The starting design was a 66-residue minibinder that lay with its first helix across the target, an effector-binding domain-containing protein from Actinomycetes. Every structure and outcome described here was computed, and none was measured.

Target: MPSIVDRPAQRYVAERATLGIEEFPRIADRIPPLIGTLAGHGIAPAAAPFFRYRVLHPGMRFTVEAGVPLDAGFTPAAPAFLDEVPAGKYVLETYVGAPDGLAAATEAVLAWGAAEGLTWDRTDLAGSEEWGGRLEVLRTNPLEVPDPAQWVTDLLFRLAG

Starting design: RPPEDSDWRSYAFHKIMGHLADILRNGDLESPENQARIASLRERIARFRSPAMREHLERFLEDVLQ

Here is the predicted structure of the unmutated complex.
């Protein structure tokens, strides 16, 4: 059951790519090096890593970030950068299962929000959708939990103010 | 190139399987483009080292193709 939660702003280090769906492993590959770089500076991640969808383009293409939350100050080397997930109200749905079911779960959450009369922090432009806060929080490390049916993903969708 | 089941790469691969299933279910499976996708998916799934992950993906792909 989706819920509405208040979230504080969350700083993070990330890399960003514009890619098609079949290229998604390329951005996911950036998470371990980002964590490793933080570890080399004595910084533990403040929370689970995430994908942040900045823009959904036609043809199942995405401008997406692989992000690692942090609370400490730190200057990344390009192409990594610092940014902030904005504070605000979010719809939260916790999905348990293999990620091949995430597309259907996402559609269900968005349909729920529409039925509830909610307004997303989203801007439509030239066939693309720009989102102020749309995240998949990767709460399970696949190396620690080999059975994908046990993986936990939080889906977050920022509401318009 | 990292193995398909390394760290978060495996998460991403499982994730794109759901999107690809929609393409395959809504499209012409016999088209050259979709046949190439299916062949590529089979080869990539075979490279997973984890039996649990490989089994899951094989079952998922079989269900999509039925």
């Amino acid at each position: 059951m989706p819920s509405i939660v208040d979230r504080p702003a969350q700083r993070y280090v990330a890399e960003r790519a514009t890619l098609g769906i079949e290229e998604f492993p390329r951005i996911a590959d950036r998470i371990p090096p980002l964590i490793g770089t933080l570890a080399g500076h004595g910084i533990a991640p403040a929370a689970a890593p995430f994908f942040r969808y900045r823009v959904l383009h036609p043809g199942m293409r995405f401008t997406v970030e692989a992000g690692v939350p942090l609370d400490a100050g730190f200057t990344p080397a390009a192409p990594a950068f610092l940014d902030e997930v904005p504070a605000g109200k979010y719809v939260l749905e916790t999905y348990v299962g293999a990620p091949d079911g995430l597309a259907a779960a996402t559609e269900a959450v968005l349909a729920w929000g529409a039925a509830e009369g909610l307004t997303w922090d989203r801007t439509d432009l030239a066939g693309s959708e720009e989102w102020g806060g749309r995240l998949e929080v990767l709460r399970t490390n696949p190396l620690e939990v080999p059975d994908p049916a046990q993986w936990v993903t939080d889906l977050l969708f920022r509401l318009a103010g | 190139r990292p193995p398909e089941d390394s760290d978060w790469r495996s998460y991403a691969f499982h994730k794109i399987m759901g999107h690809l299933a929609d393409i395959l279910r809504n499209g012409d499976l016999e088209s050259p483009e979709n046949q190439a996708r299916i062949a590529s998916l089979r080869e990539r799934i075979a490279r997973f080292r984890s039996p649990a992950m490989r089994e899951h993906l094989e079952r998922f792909l079989e269900d999509v193709l039925q």

On the binder's first helix, Trp8 and Tyr11 rested on largely nonpolar surface, while Arg9 and Lys15 formed salt bridges with the target's Asp29 and Glu136. The second helix reached the target's Glu22, and the third lay against its Asp100 and Pro148. This design was the first running best, and each step modified the running best of the moment.

## Step 1: R9I+F60Y

The binder's Arg9 touched the target's Pro25 and paired with Asp29, while Phe60 lay against target Asp100. Together, the substitutions decreased predicted affinity. The variant could not be placed reliably on the target. Isoleucine cannot form a salt bridge, a plausible cost, though neither change was tested alone.

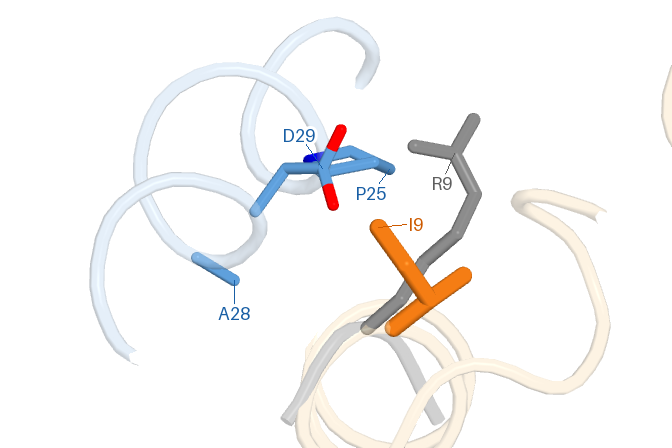
R9I beside target Pro25, Ala28 and Asp29, with the old side chain gray, the new one orange and target residues blue. In every panel, a dashed line is a polar contact in that particular model; only those that persist from model to model count as bonds in the text.

## Step 2: A12P+K15E

The binder's Ala12 sat on the target's Phe24 and Pro25, and Lys15 bonded to target Tyr53 and Glu136. With A12P+K15E in place, the binder was predicted to underperform the running best by far. Its position was uncertain. Proline could have disrupted the helix, and glutamate could have repelled Glu136.

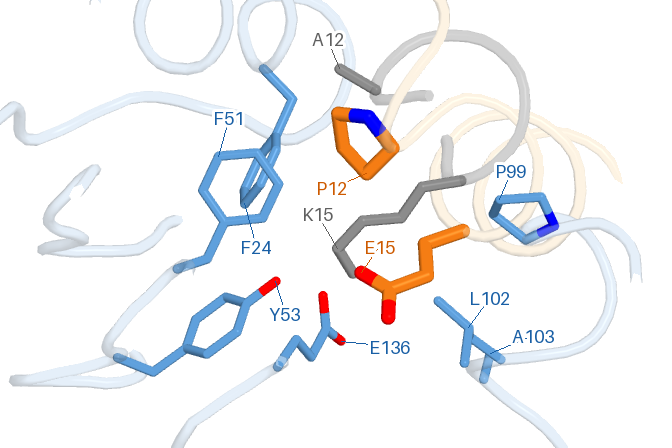
A12P+K15E laid onto the earlier design's pose, near target Phe24, Tyr53 and Glu136.

## Step 3: A12N+L20V

The binder's Ala12 was replaced again, along with Leu20, which leaned on the target's Glu22. The variant was expected to bind far less tightly than the running best. No dependable arrangement emerged. Asparagine may have been too large and polar for the spot against target Phe24 and Pro25, although valine, a poor helix former, may have contributed.

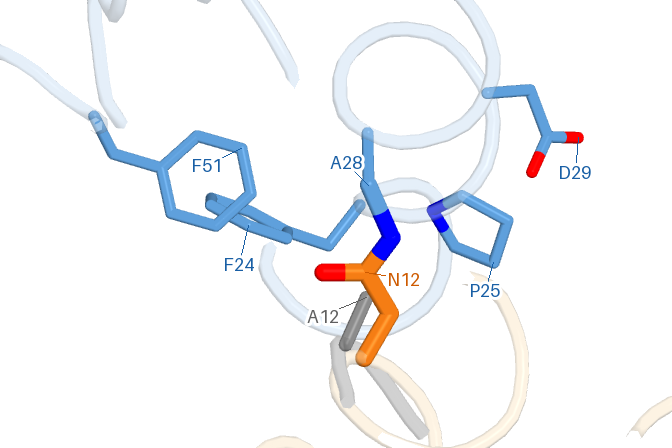
A12N near target Phe24, Pro25 and Ala28.

## Step 4: L20P

Only the binder's Leu20, next to target Glu22, was changed. As a result, much predicted affinity was lost. The complex was poorly defined. Proline lacks the amide hydrogen that helical bonding requires, so it probably distorted the main binding helix.

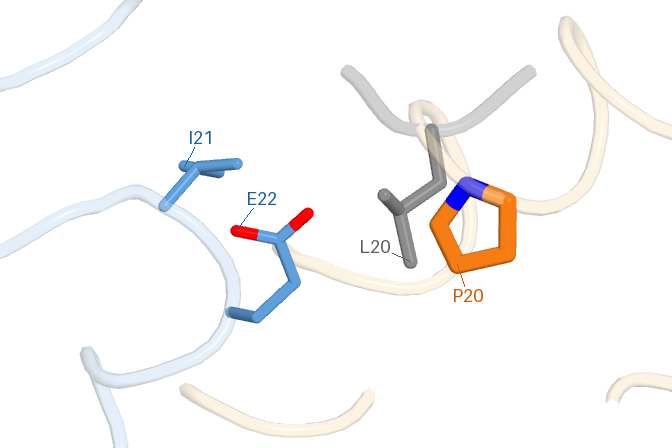
L20P beside target Ile21 and Glu22.

## Step 5: D5I+W8T+R9K

The binder's Asp5 grazed target Leu143, Trp8 spread over a patch including target Ile31, Pro32, Leu138 and Pro142, and Arg9 paired with target Asp29. The calculations suggested that the substitutions weakened binding. They gave no trustworthy placement. Threonine could have covered little of the tryptophan's patch, but the three effects were inseparable.

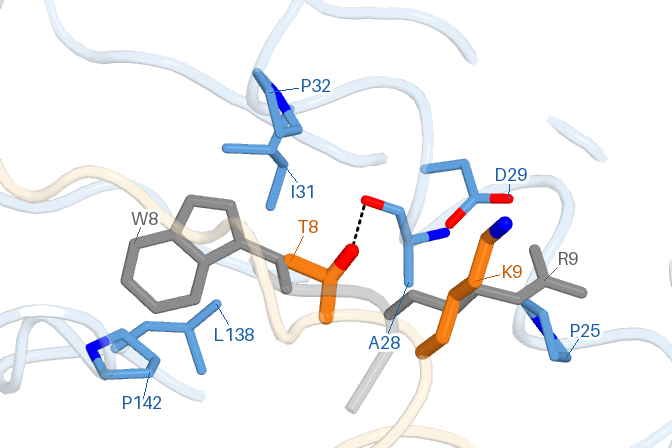
W8T and R9K near target Asp29, Ile31, Pro32 and Leu138.

## Step 6: D7S+H14L+R44D

On the binder, Asp7 touched target Pro32 and Leu143, His14 lay among target Pro99, Pro148 and Trp151, and Arg44 brushed target Glu22 and Pro25. The combination made for a worse predicted binder. Its orientation was unresolved. Losing the histidine ring or bringing an acid near Glu22 might each have hurt.

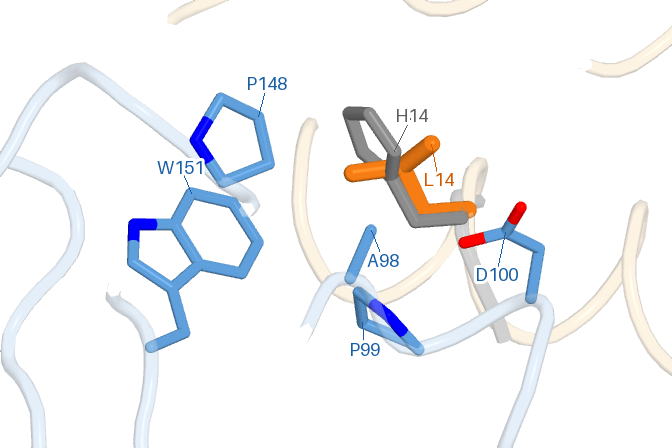
H14L among target Pro99, Asp100, Pro148 and Trp151.

## Step 7: H56Y

The binder's His56 touched the target's Ala98 and hydrogen-bonded to Asp100. The H56Y change increased predicted affinity and was carried forward. Tyrosine kept a hydrogen bond to Asp100. Its hydroxyl may have reached the carboxylate more comfortably, but the contacts alone did not explain the gain.

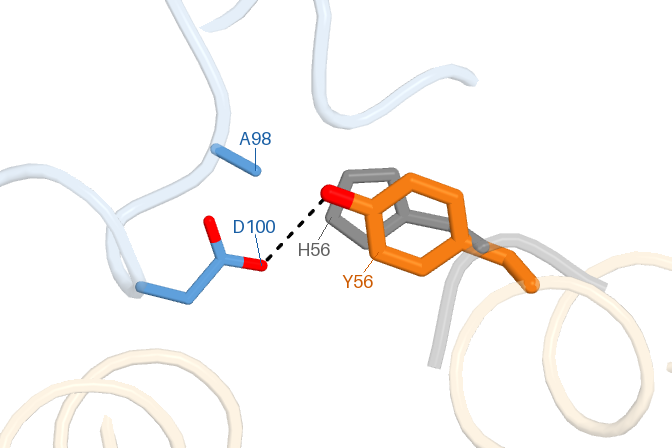
H56Y beside target Ala98 and Asp100.

## Step 8: W8Y+R9S

The binder's Trp8 covered the patch around target Ile31 and Leu138, next to the bridge from Arg9 to target Asp29. With W8Y+R9S in place, the modelled binder fell far short of the running best. It found no convincing position. Shrinking the ring while removing the salt bridge may have left this end of the helix poorly anchored.

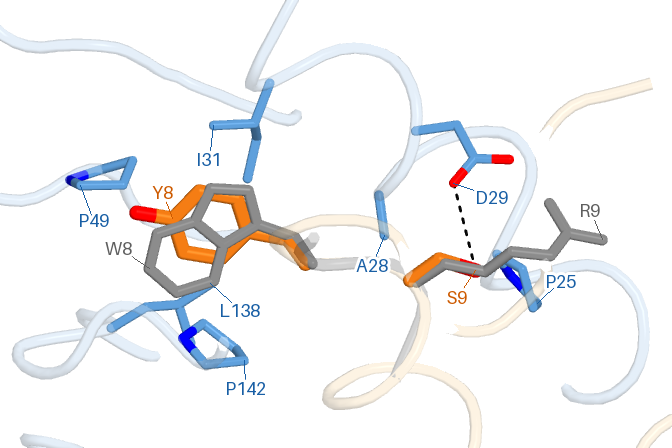
W8Y+R9S near target Asp29, Ile31, Pro49 and Leu138.

## Step 9: M17R

The binder's Met17 made only glancing contact with target Asp100. The M17R variant was expected to bind much less tightly than the running best. Despite the nearby acid, no credible complex resulted. Methionine may have supported the binder's own core, where a charge would be costly, but the contacts left this open.

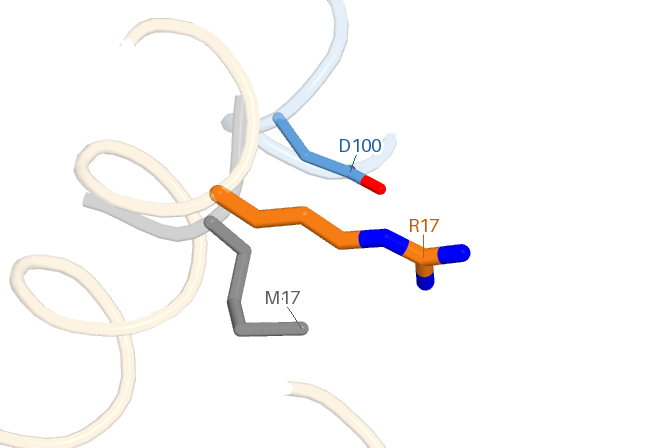
M17R near target Asp100.

## Step 10: W8Y+A52E+M53H

Besides Trp8 on its nonpolar patch, this step changed the binder's Ala52, which had no lasting target contact, and Met53, which now touched only target Pro148. As a result, predicted affinity was lost. Tyr8 missed the target's Thr140 and Asn141, His53 added target Trp151, and Glu52 remained free. Binder Leu20 also left target Glu22. The lost contacts may have outweighed the new one.

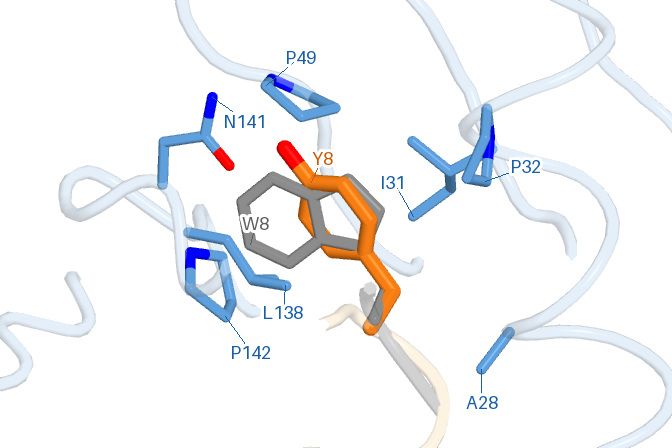
W8Y among target Ile31, Pro32, Leu138 and Pro142.

## Step 11: L20N+M53H

The binder's Leu20 rested on target Glu22, and Met53 on target Pro148. The prediction was that L20N+M53H strengthened binding, and both were retained. Asn20 hydrogen-bonded to Glu22, plausibly suiting an acid better than leucine had, while His53 touched both Pro148 and Trp151 of the target. Elsewhere, binder His14 gained a hydrogen bond to target Asp100, and binder Arg44 replaced Arg37 as Glu22's salt-bridge partner. Neither substitution could be credited alone.

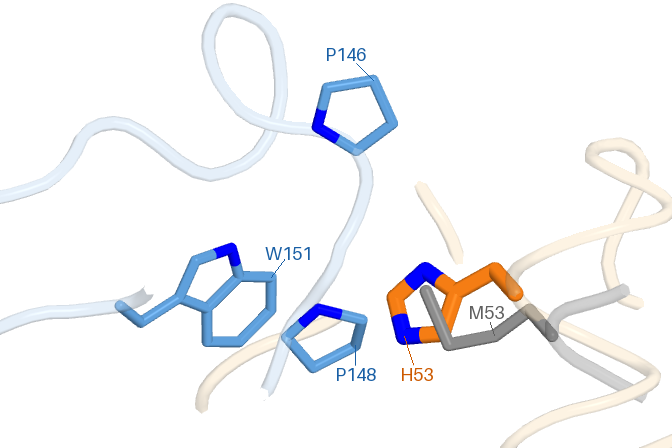
M53H near target Pro146, Pro148 and Trp151.

## Step 12: Y11L+R44N+F60N

The binder's Tyr11 lay among target Phe51, Pro99, Leu102, Leu138 and Trp151 and hydrogen-bonded to Thr153. Arg44 paired with target Glu22, and Phe60 touched target Asp100. The three substitutions made for a far worse predicted binder. Leu11 reached Pro142 but lost Phe51, Leu102 and Thr153, and Asn44 let go of the target. Asn60 bonded to Asp100, while binder His14 lost a hydrogen bond there. The accumulated losses probably mattered, in unknown shares.

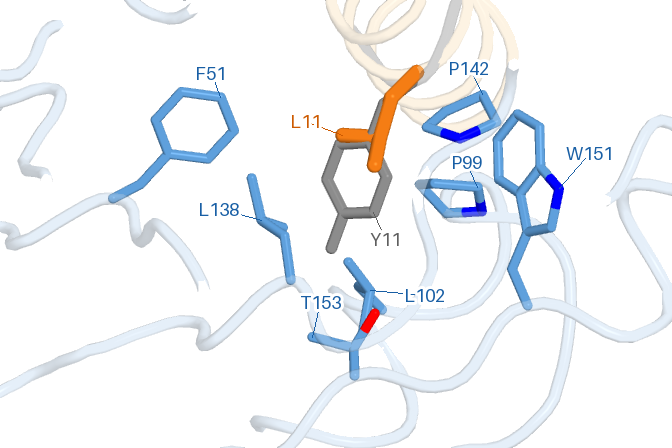
Y11L among target Phe51, Pro99, Leu138 and Trp151.

## Step 13: D7Q+W8Y

The binder's Asp7 touched target Pro32 and Leu143, and Trp8's patch extended to target Thr140 and Asn141. The paired change increased predicted affinity and entered the running best. Tyr8 again gave up those two residues, but Gln7 now hydrogen-bonded to Asn141. Glutamine may have compensated for the smaller ring, which would explain why W8Y had fared differently with other partners.

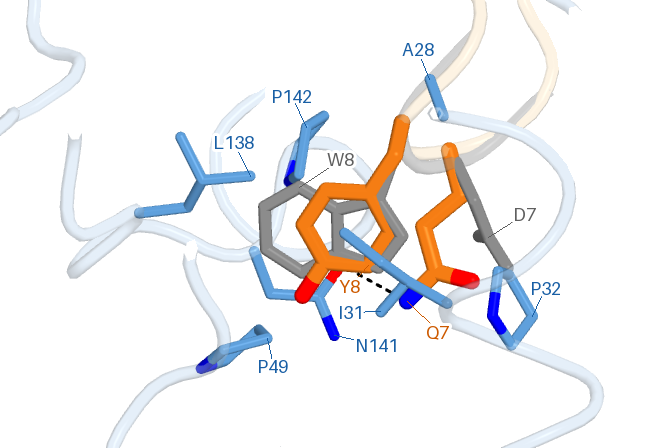
D7Q+W8Y near target Pro32, Leu138, Asn141 and Pro142.

## Step 14: S50I

The binder's Ser50, in a loop, had no persistent contact with the target. With S50I in place, the binder was predicted roughly to match the running best, and the substitution was not kept. Isoleucine just skimmed target Leu143, probably burying little surface. Binder His53 gained target Pro142, while His14 lost a hydrogen bond to target Asp100.

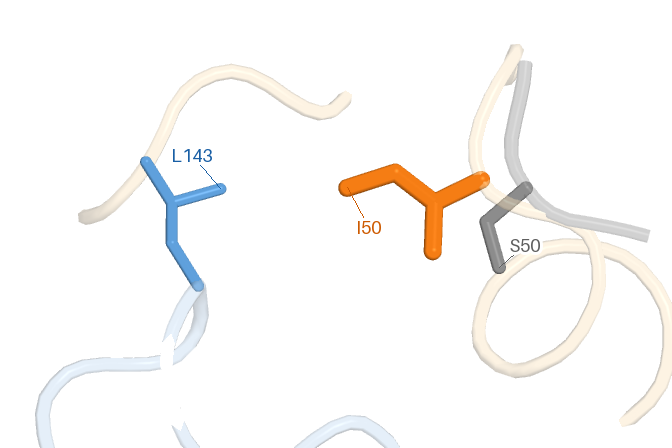
S50I near target Leu143.

## Step 15: Y11I+G18A+F60Y

The binder's Tyr11 occupied the site around target Pro99, Leu138 and Trp151, while Gly18 grazed target Asp100 and Phe60 lay against it. The variant was expected to bind more tightly and became the running best. Ile11 touched the same residues as leucine had in step 12, so its contacts did not explain the opposite result. Ala18 and Tyr60 both rested on Asp100. Alanine may also have steadied the helix, although no substitution was isolated.

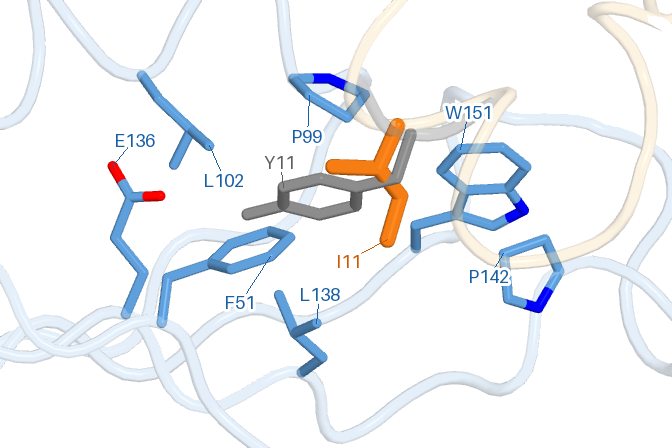
Y11I among target Pro99, Leu138, Pro142 and Trp151.

## Step 16: K15H+Y60N

The binder's Lys15 touched target Phe24 and Phe51, hydrogen-bonded to Tyr53 and formed a salt bridge with Glu136. Tyr60 rested on target Asp100. With these substitutions, a large amount of predicted affinity was lost. His15 made only a hydrogen bond to Glu136 and missed Tyr53. Asn60 bonded to Asp100, but binder His14 and Tyr56 each lost an interaction there. Either change might have been responsible.

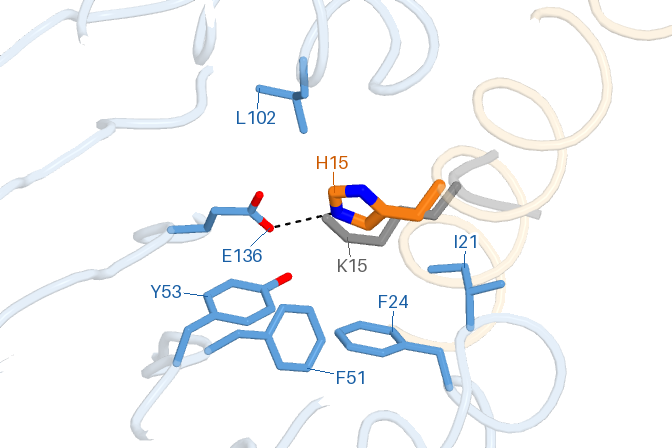
K15H near target Phe24, Tyr53, Leu102 and Glu136.

## Step 17: K15H

The binder's Lys15, partner of target Tyr53 and Glu136, was now replaced alone. The modelling indicated that K15H greatly weakened binding. The salt bridge and the bond to Tyr53 disappeared again, so this substitution was enough to account for the previous result. Short and mostly neutral, histidine apparently could not reproduce lysine's reach and charge.

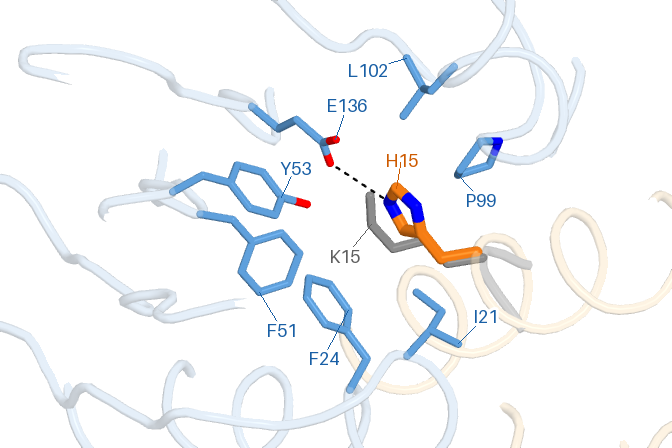
K15H among target Phe24, Phe51, Tyr53 and Glu136.

## Step 18: Q7S+H53R

The binder's Gln7 hydrogen-bonded to target Asn141, and His53 lay on target Pro148 and Trp151. Q7S+H53R made for a worse predicted binder. Ser7 kept only target Leu143, and Arg53 shifted to bond with the backbone of target Pro142 and Pro146. Those bonds seemingly did not repay the lost ring contacts and the lost bond to Asn141.

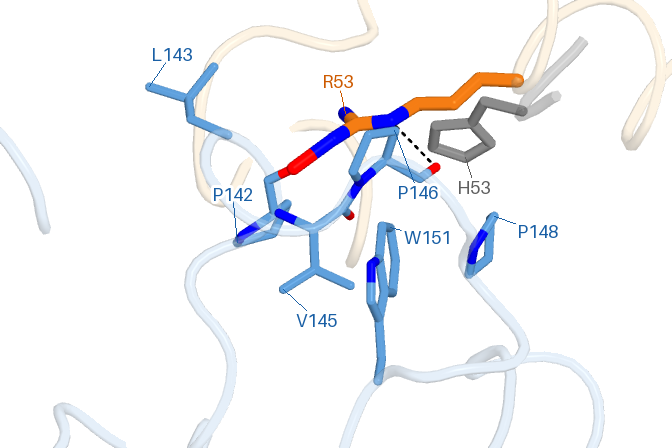
H53R near target Pro142, Pro146, Pro148 and Trp151.

## What the predictions favored

The best design came from step 15 and carried D7Q+W8Y+Y11I+G18A+L20N+M53H+H56Y+F60Y. It was predicted to bind far better than the start, through a confidently modelled interface.

Final design: RPPEDSQYRSIAFHKIMAHNADILRNGDLESPENQARIASLRERIARFRSPAHREYLERYLEDVLQ

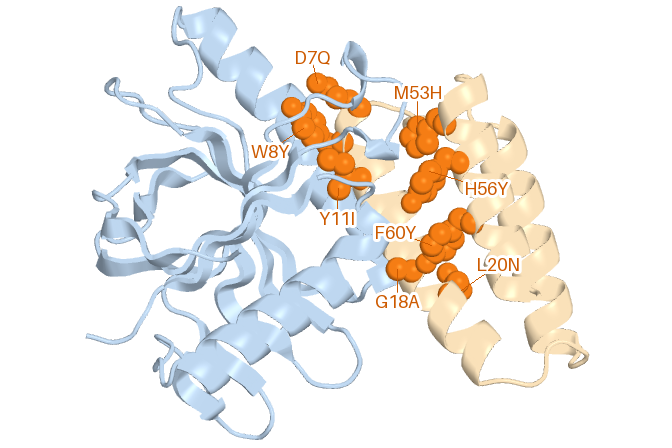
The final complex, with the target pale blue, the binder pale orange and side chains that differ from the start as orange spheres.

The predictions favored an intact first helix with nonpolar contacts flanked by polar partners. On the binder, that meant an aromatic ring at position 8 over target Ile31, Pro32 and Leu138, a hydrophobic side chain at 11 against target Pro99 and Trp151, and a small one at 12 against target Phe24 and Pro25. Lys15, reaching target Tyr53 and Glu136, was the best-supported polar anchor. Arg9 opposite target Asp29 also seemed valuable, though it was never changed alone.

Around this core, the favored designs placed amides at binder positions 7 and 20, facing target Asn141 and Glu22, and histidine at 53 against target Pro148 and Trp151. Binder His14, Ala18, Tyr56 and Tyr60 surrounded target Asp100, with Tyr56 the only improvement shown in isolation. The predictions argued against proline in the first helix, arginine at 17 and histidine at 15, and, less conclusively, against replacing Arg9, enlarging Ala12 or trading the ring at 60 for asparagine.